Mutations in a minibinder against an archaeal Nop domain

Target sequence: MELKKLREMAIADAKEKLSVADEGRRIVSMFRQLGKIGQGISSLKDAIKENAGIPFEADEGIFSLESLRQKKLGELEKAVADFMPETSKVAGAILSAKLLEKAGSLKKLAEMPSSKIQLLGAEKALFRHLKENKSPPKHGAVSMHESVTTAENKGKAARQLANAISKAVKVDYYRKR

Starting binder sequence: SRREELSTLLSHIEIIIDEMDDPEDKEDAQEVFDKFKDYVDENFGDFDDDELDAILSIIKILRIVLYLLLR

Folding the sequences together gives this model.
């Protein structure tokens, strides 16, 4: 009895962890695909601009492509809100997905101290600090958020946002257990 | 030839659009493609080599974007 019950509990726990990991990977894949679509539209705009003989209707086609990209963005926003609702409320869907990508999983992001979350995505600046003995980076991907870009003291704002994200992501991850 | 490559590329884009599941997405993608296709069809015999290179580059990028949107 006791051994059979312990085995059944271990199987259920493994299935739950695989489900959380699978959804996290799906969100990161959606985020990366959305980024590639955006880069493609930008490249298309550049190619059209460089070749002035293209008809005016190409600009209307660009708007229609952007509409399709916005539909994909909505799908990502819903997926992030369902998967990590508290983090999404604090950081928005795009920053949440980027932090998830940089951390590698919801579990890893939830286990990170806020100081590491603050610097996620600052790899180039951190490399320069270590190699060139320059000032350490103050913030990473969190700097894209409006609460940081509009702040007088961007370092303080980034730290405050990272603290809020750290708390939110822990709620999101440990609620699933 | 460049003209044959362009014709083949347009045909590939038609297939990509036909493979879209969502009817609204298919209609939107077709509208986008028709703007480029109408321009190409209107000028097909008149393109010089530089114009052919330009339109091929543009249509290749369009194919990639539409393929990504399919997924």
């Amino acid at each position: 009895m006791e051994l059979k019950k312990l085995r059944e509990m271990a199987i259920a726990d493994a299935k739950e962890k695989l489900s959380v990991a699978d959804e996290g990977r799906r969100i990161v894949s959606m985020f990366r695909q959305l980024g590639k679509i955006g880069q493609g539209i930008s490249s298309l705009k550049d190619a059209i601009k460089e070749n002035a003989g293209i008809p005016f209707e190409a600009d209307e086609g660009i708007f229609s492509l952007e509409s399709l990209r916005q539909k994909k963005l909505g799908e990502l926003e819903k997926a992030v809100a369902d998967f990590m609702p508290e983090t999404s409320k604090v950081a928005g869907a795009i920053l949440s997905a980027k932090l998830l990508e940089k951390a590698g999983s919801l579990k890893k992001l939830a286990e990170m101290p806020s100081s590491k979350i603050q610097l996620l995505g600052a790899e180039k600046a951190l490399f320069r600090h270590l190699k060139e003995n320059k000032s350490p980076p103050k913030h990473g991907a969190v700097s894209m958020h409006e609460s940081v870009t509009t702040a007088e003291n961007k370092g303080k704002a980034a730290r405050q946002l990272a603290n809020a994200i750290s708390k939110a992501v822990k709620v999101d991850y440990y609620r699933k257990r | 030839s460049r003209r044959e490559e362009l014709s083949t590329l347009l045909s590939h884009i038609e297939i990509i659009i036909d493979e879209m599941d969502d009817p609204e997405d298919k209609e939107d993608a077709q509208e986008v493609f028709d703007k480029f296709k109408d321009y190409v069809d209107e000028n097909f015999g008149d393109f010089d080599d530089d114009e052919l290179d330009a339109i091929l580059s543009i249509i290749k990028i369009l194919r990639i974007v539409l393929y990504l949107l399919l997924r």

The target was a Nop domain-containing protein from a Nanoarchaeota archaeon, and the binder had 71 residues. All structures and binding effects here were predicted by computation, and none was measured in a laboratory.

The site ran along two helical stretches of the target, Q33 to N51 and A58 to E75, and the loop between them. It offered hydrophobic residues such as I37, L44, I48 and L65, with K71 and K72 at one end. Binder helix 3 laid I58, I61, V65 and L68 along the first stretch. Binder helix 2 faced the second through D25, D28, V32 and K35, and reached the loop through Y39. Each trial was made on the best design so far, called the baseline.

Trial 1 was N43Y, for which the model expected binding to fall. N43, in binder helix 2, had no steady contact with the target. The tyrosine reached target P55, and binder F36 and E51 picked up target L44 and I54, respectively. An aromatic ring against a proline is usually favorable, so these contacts did not explain the drop. The mutation was set aside.

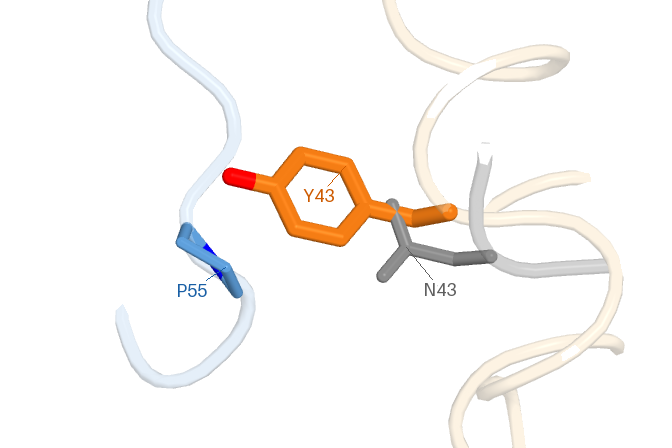
N43Y beside target P55, with the old side chain in gray, the new one in orange and target residues in blue. Throughout, dashed lines are the polar contacts of just the one model drawn; a bond that most other predictions lack is treated as absent in the text.

Trial 2 tested L62I, and predicted binding was diminished. L62, in binder helix 3, had only grazed target L44 and L65. The isoleucine packed against target L44, but binder F36 lost target I48 and binder I58 lost target A47. Branching closer to the backbone may have disturbed the neighboring packing. The baseline stayed.

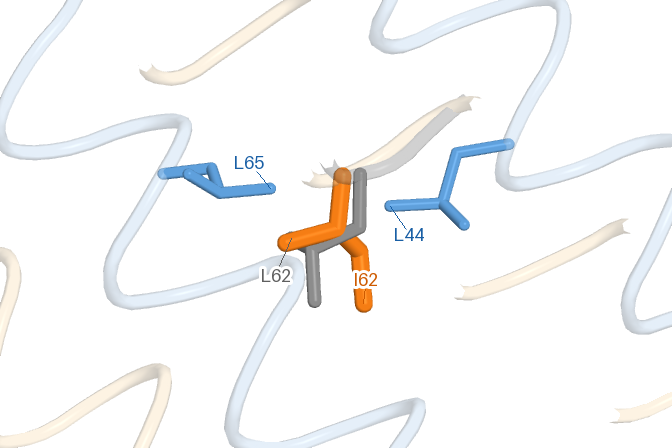
L62I with target L44 and L65.

Trial 3 applied D22E, D25L and I61W together, yielding a far looser binder in the prediction. No reliable pose emerged. In the baseline, binder D22, in a loop, and D25, in helix 2, had formed salt bridges with target K71, while binder I61 lay against target S43 and L44. Removing the charge at 25 or forcing a large ring in at 61 could each have been costly, but the mutations could not be judged separately. None was kept.

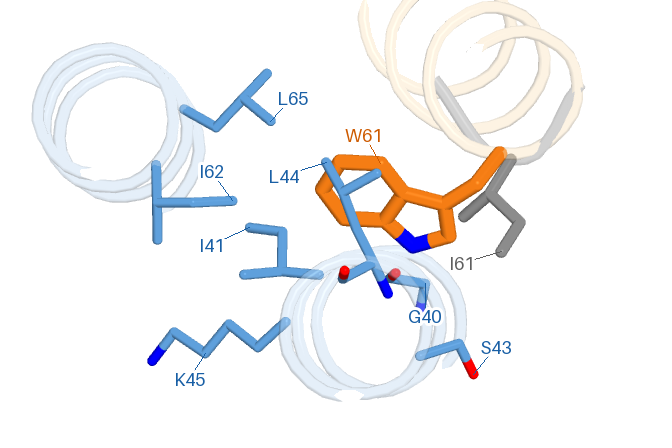
I61W laid onto the earlier pose, among target residues including G40, S43, L44 and L65.

Trial 4 indicated that with Y39F, I58L and R71S, the binder would bind much worse. Again the model could not place it with confidence. Binder Y39 had hydrogen-bonded to the backbone of target G53 and packed against target I54 and P55, and phenylalanine lacks the hydroxyl for such a bond. Binder I58 had fitted against target A47, I48 and I54, while the terminal R71 made only glancing contact. Lost hydrogen bonding or altered shape at 58 were plausible causes, neither tested alone. All three were dropped.

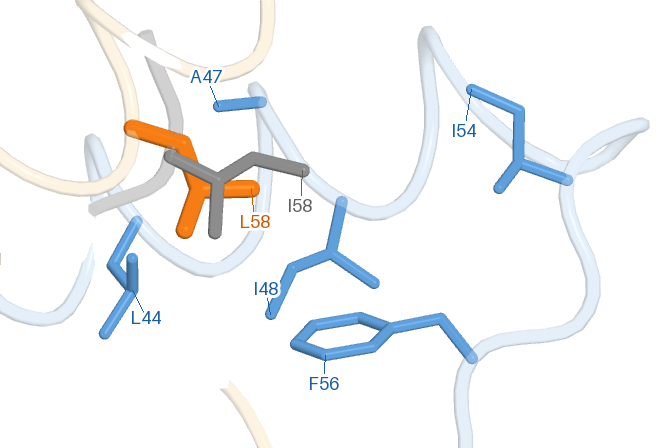
I58L with target L44, A47, I48, I54 and F56.

Trial 5 combined V32I, Y39Q and N43Y, all in helix 2, and the model expected binding to rise. V32 had touched target G61, S64 and L65, and the larger isoleucine covered S64, L65 and L68 instead. Q39 gave up the tyrosine's contacts to lie against target F56 and E57 and hydrogen-bond to the E57 backbone. Y43 again met target P55. Binder D25 switched its salt bridge from target K71 to K72, K35 traded a salt bridge with target E60 for a hydrogen bond to S64, and F36 moved from target I48 to L65.

N43Y had scored as a loss on its own, so its effect either depended on its partners or was outweighed by them. Perhaps the slimmer Q39 left P55 free for the new ring. The three mutations became the new baseline together.

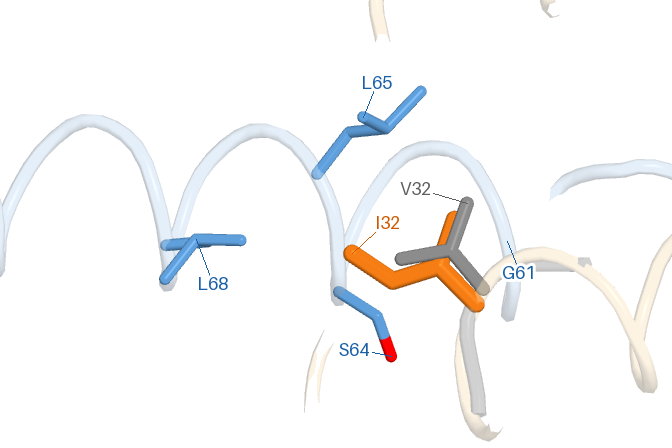
V32I with target G61, S64, L65 and L68, the old binder laid onto the new pose.

Trial 6 tested E24K, and modelled binding was weakened. In this baseline E24, in binder helix 2, formed a salt bridge with target K71. The lysine found no lasting partner, and the bridges from binder D25 to target K72 and from binder D28 to target K71 also disappeared. Binder I32 lost target L68, although helix 3 gained contacts with target I37 and I41. A positive charge facing the target's lysines probably loosened this end of the interface. E24 was retained.

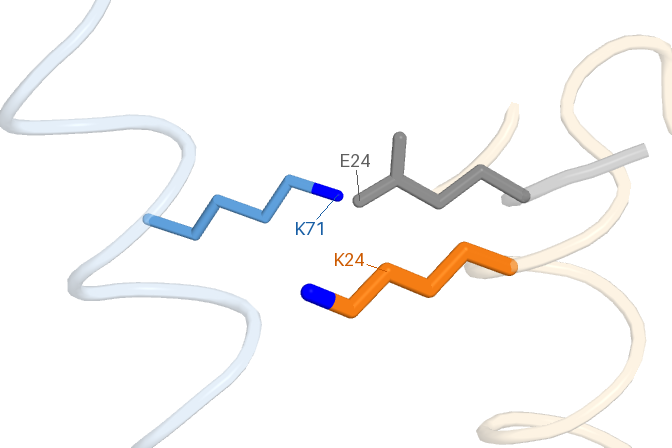
E24K with target K71.

Trial 7 applied K60Q, which yielded a binder predicted to be about equivalent to the baseline. K60, in binder helix 3, had rested against target L3, outside the main site, and the glutamine made no steady contact. That peripheral contact seemed to be worth little. The baseline was unchanged.

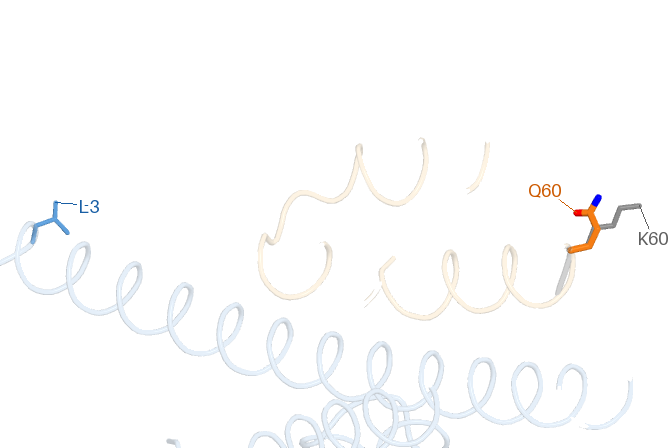
K60Q with target L3.

Trial 8 suggested that with E24D, L66F and R71W, the binder would bind about equally well. The shorter D24 only brushed target K71, where the glutamate had formed a salt bridge. Binder position 66, in helix 3, lost its faint contact with target L65, and W71 grazed target Q33 much as the arginine had. Neither new ring found a surface to pack against. Set beside E24K, this hinted that avoiding positive charge at 24 mattered more than the bridge itself, though the other mutations blurred the comparison. None was carried forward.

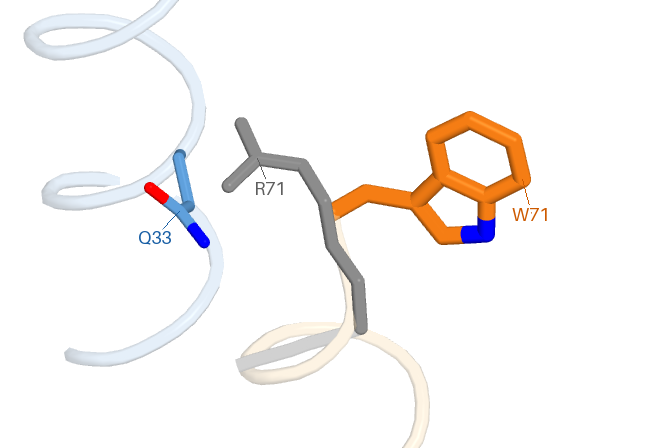
R71W with target Q33, the old binder laid onto the new pose.

Trial 9 was V65I, for which the model expected binding to strengthen. V65, in binder helix 3, had packed against target G40 and L65. Isoleucine kept both and also reached target I41 and L44. Glycine leaves room on a helix surface, and the extra carbon probably filled hydrophobic space beside it. Binder I58 gained target L44 and binder L62 gained target L65, while a few contacts lapsed, including binder L69 with target I37. V65I joined the baseline.

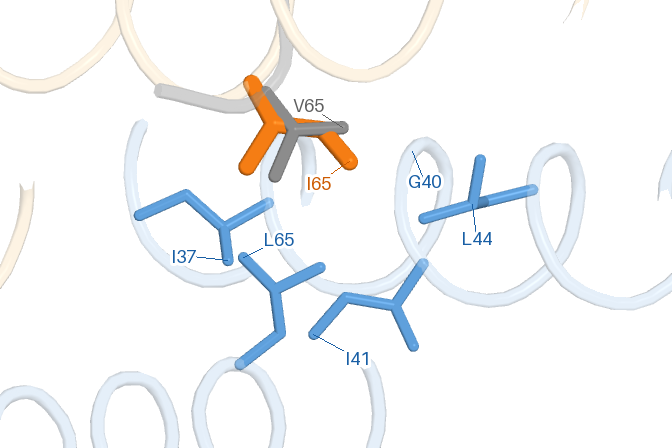
V65I with target I37, G40, I41, L44 and L65.

Trial 10 tested D25R, and predicted binding was greatly diminished, with no dependable pose. Binder D25 had formed a salt bridge with target K72. Arginine removed that pairing and put a long, positive side chain near target K71 and K72, where repulsion was the likely problem. The result echoed E24K, more severely, and was consistent with the loss in trial 3, which also removed this acid. D25 stayed.

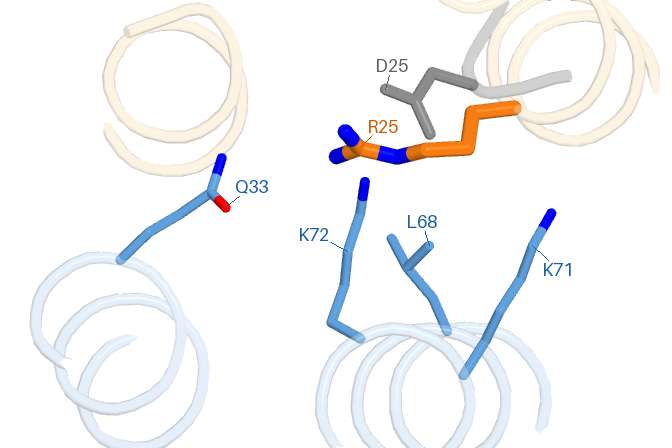
D25R laid onto the earlier pose, with target Q33, L68, K71 and K72.

Trial 11 applied A54D, yielding a binder modelled as looser. Binder A54, early in helix 3, had sat against target N51 and I54. The aspartate kept N51 but lost the isoleucine, and formed no salt bridge. A carboxylate is costly to shield from water, which may explain why the small nonpolar residue suited this spot better. The mutation was discarded.

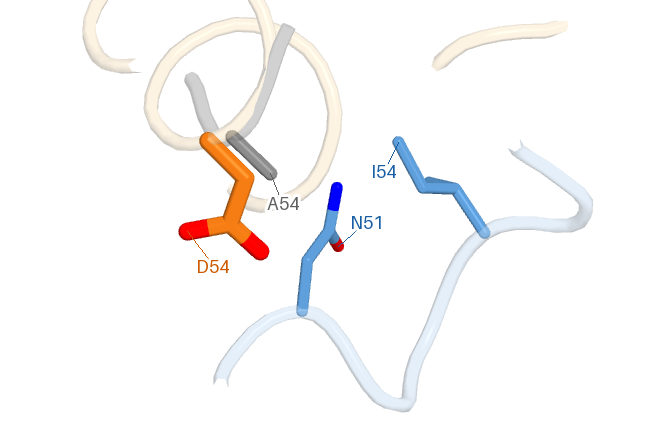
A54D with target N51 and I54.

Trial 12 predicted that with F47W, the binder would bind better. F47, in the loop between binder helices 2 and 3, had touched only target P55. Tryptophan spread across target I54, P55 and F56 and hydrogen-bonded to the P55 backbone. Binder Y43 also gained target F56, while binder V40 lost that residue and binder A54 lost target I54. The indole offers both a broad face and an NH donor, which apparently suited a hydrophobic loop with an available backbone carbonyl. F47W entered the baseline.

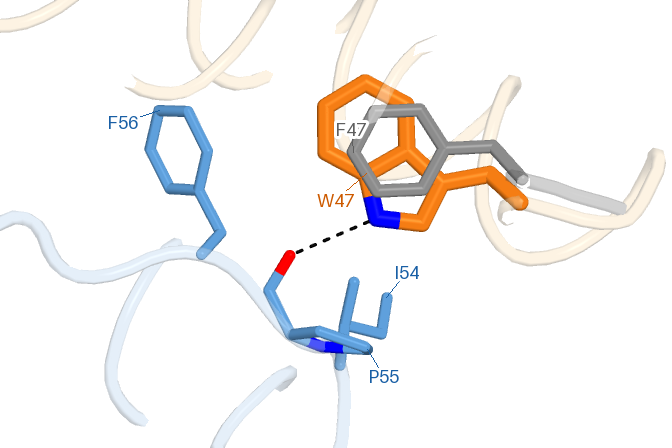
F47W with target I54, P55 and F56.

Trial 13 was K35L, for which the model expected binding to fall sharply. K35, in binder helix 2, had lain along target E60 and G61 and hydrogen-bonded to S64. The leucine held no steady contact, and the whole pose shifted. Binder Y43 lost target F56, and the hydrogen bonds from binder W47 to target P55 and from the binder L68 backbone to target Q33 broke. The lysine's polar tip may have helped hold the helix in register. K35 was retained.

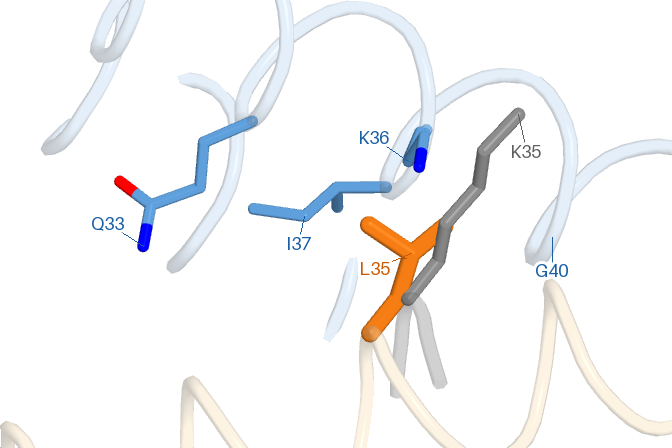
K35L with target Q33, K36, I37 and G40, the old binder laid onto the new pose.

Trial 14 paired K35L with R3K and S57Q, and predicted binding was diminished, though less steeply. Here L35 still packed against target E60 and G61, but lacked the hydrogen bond to S64. Binder position 3, in helix 1, stayed out of contact, and Q57, in helix 3, only skimmed target A47, E50 and N51. Binder D28 gained target L68. Both leucine variants had lost the S64 bond, which supported the inference that packing alone was insufficient at 35. The baseline stood.

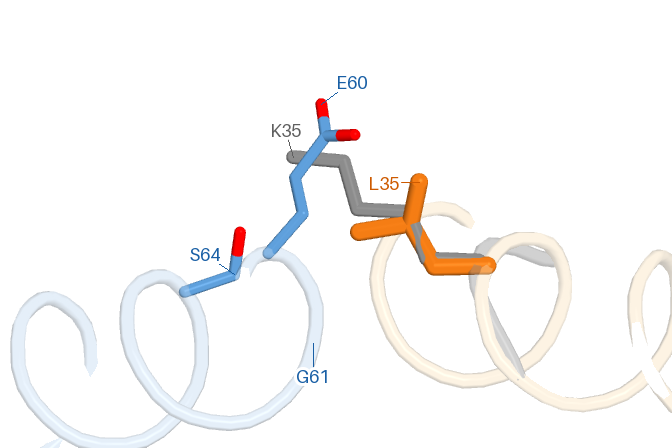
K35L with target E60, G61 and S64.

Trial 15 applied I17V, S57Q and L68V, yielding a binder computed to be on a par with the baseline. Binder position 17, in helix 1, made no steady contact either way, and Q57 gained target A47. Binder V68 kept the leucine's packing on target K36 and I37, added packing on Q33, and preserved the hydrogen bond to Q33. That bond came from the binder's backbone, which probably helped the position tolerate a smaller side chain. The set was not adopted.

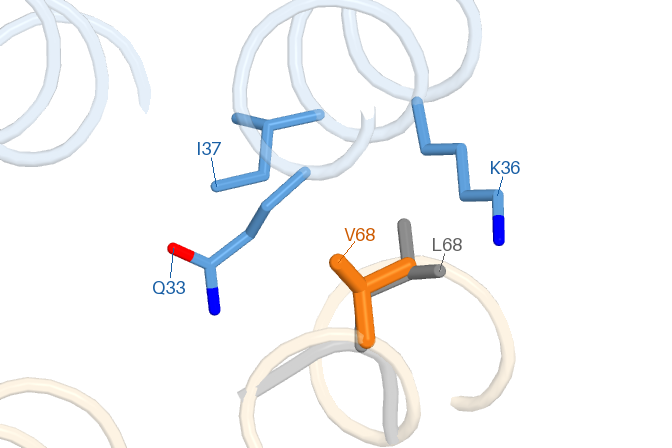
L68V with target Q33, K36 and I37.

Trial 16 suggested that with D46S, E51D and Y67E, the binder would bind about as well as before. S46, at the end of binder helix 2, came only lightly against target P55. In helix 3, D51 kept the glutamate's contact with target I54, and position 67 stayed clear of the target. The interface was hardly altered, and the baseline was kept.

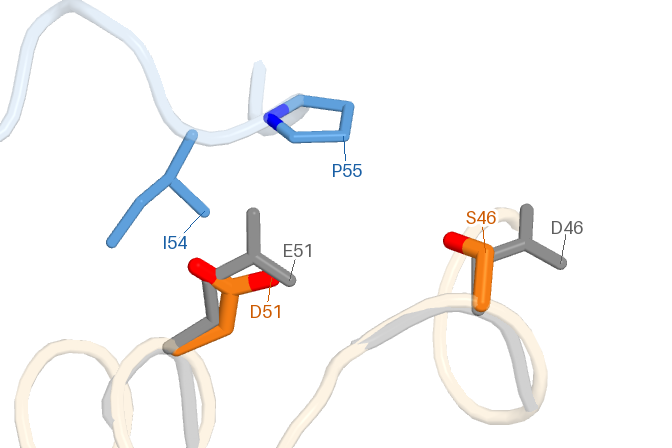
E51D and D46S with target I54 and P55.

Trial 17 was E19S, for which the model expected binding to hold. Neither side chain at this position in binder helix 1 had a steady target contact, which fitted the neutral result. The mutation was not kept.

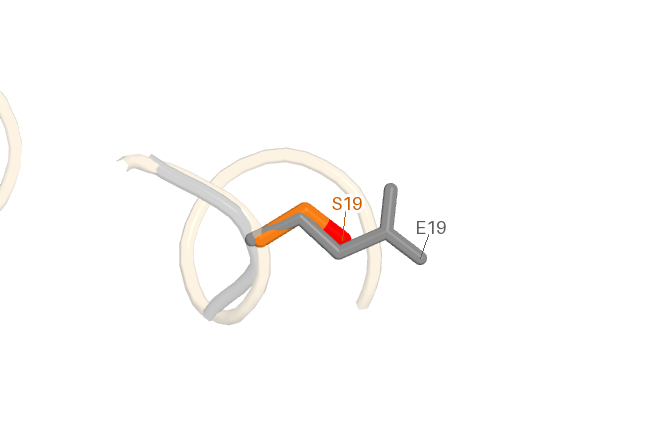
E19S, with no target residue close enough to be drawn.

The best design overall came from trial 12 and carried V32I, Y39Q, N43Y, F47W and V65I. It was predicted to bind far better than the start, with a confidently modelled interface.

Final binder sequence: SRREELSTLLSHIEIIIDEMDDPEDKEDAQEIFDKFKDQVDEYFGDWDDDELDAILSIIKILRIILYLLLR

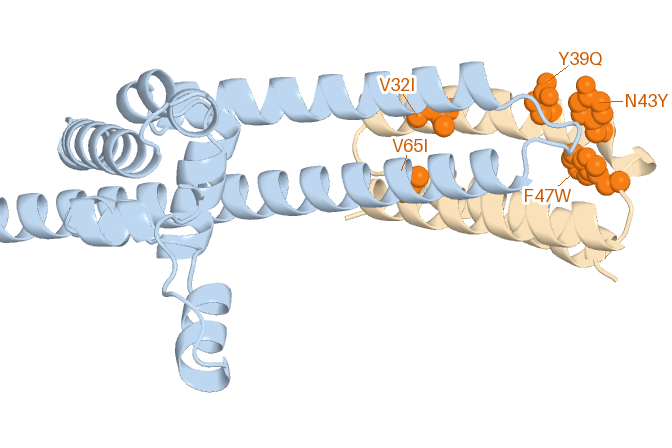
The final complex, with the target in pale blue, the binder in pale orange and side chains that differ from the start as orange spheres.

Against this target, the predictions favored a closely fitted hydrophobic center. Binder I32, F36, I58, I61, L62 and I65 covered the surface around target L44 and L65. Isoleucine was preferred to valine at binder position 65, but leucine to isoleucine at 62, so shape counted as well as hydrophobicity. At the target's I54 to E57 loop, the model favored tryptophan at binder position 47 for packing and a backbone hydrogen bond, supported by Q39 and Y43, which helped only as part of a set with I32.

At the edges, the predictions favored acids at binder positions 24, 25 and 28 facing target K71 and K72, and a lysine at 35 able to reach target S64. They argued against positive charge at binder position 24 or 25, leucine at 35 and aspartate in place of the small A54. Changes in helix 1 and at peripheral binder positions such as 60, 67 and 71 brought no predicted gain.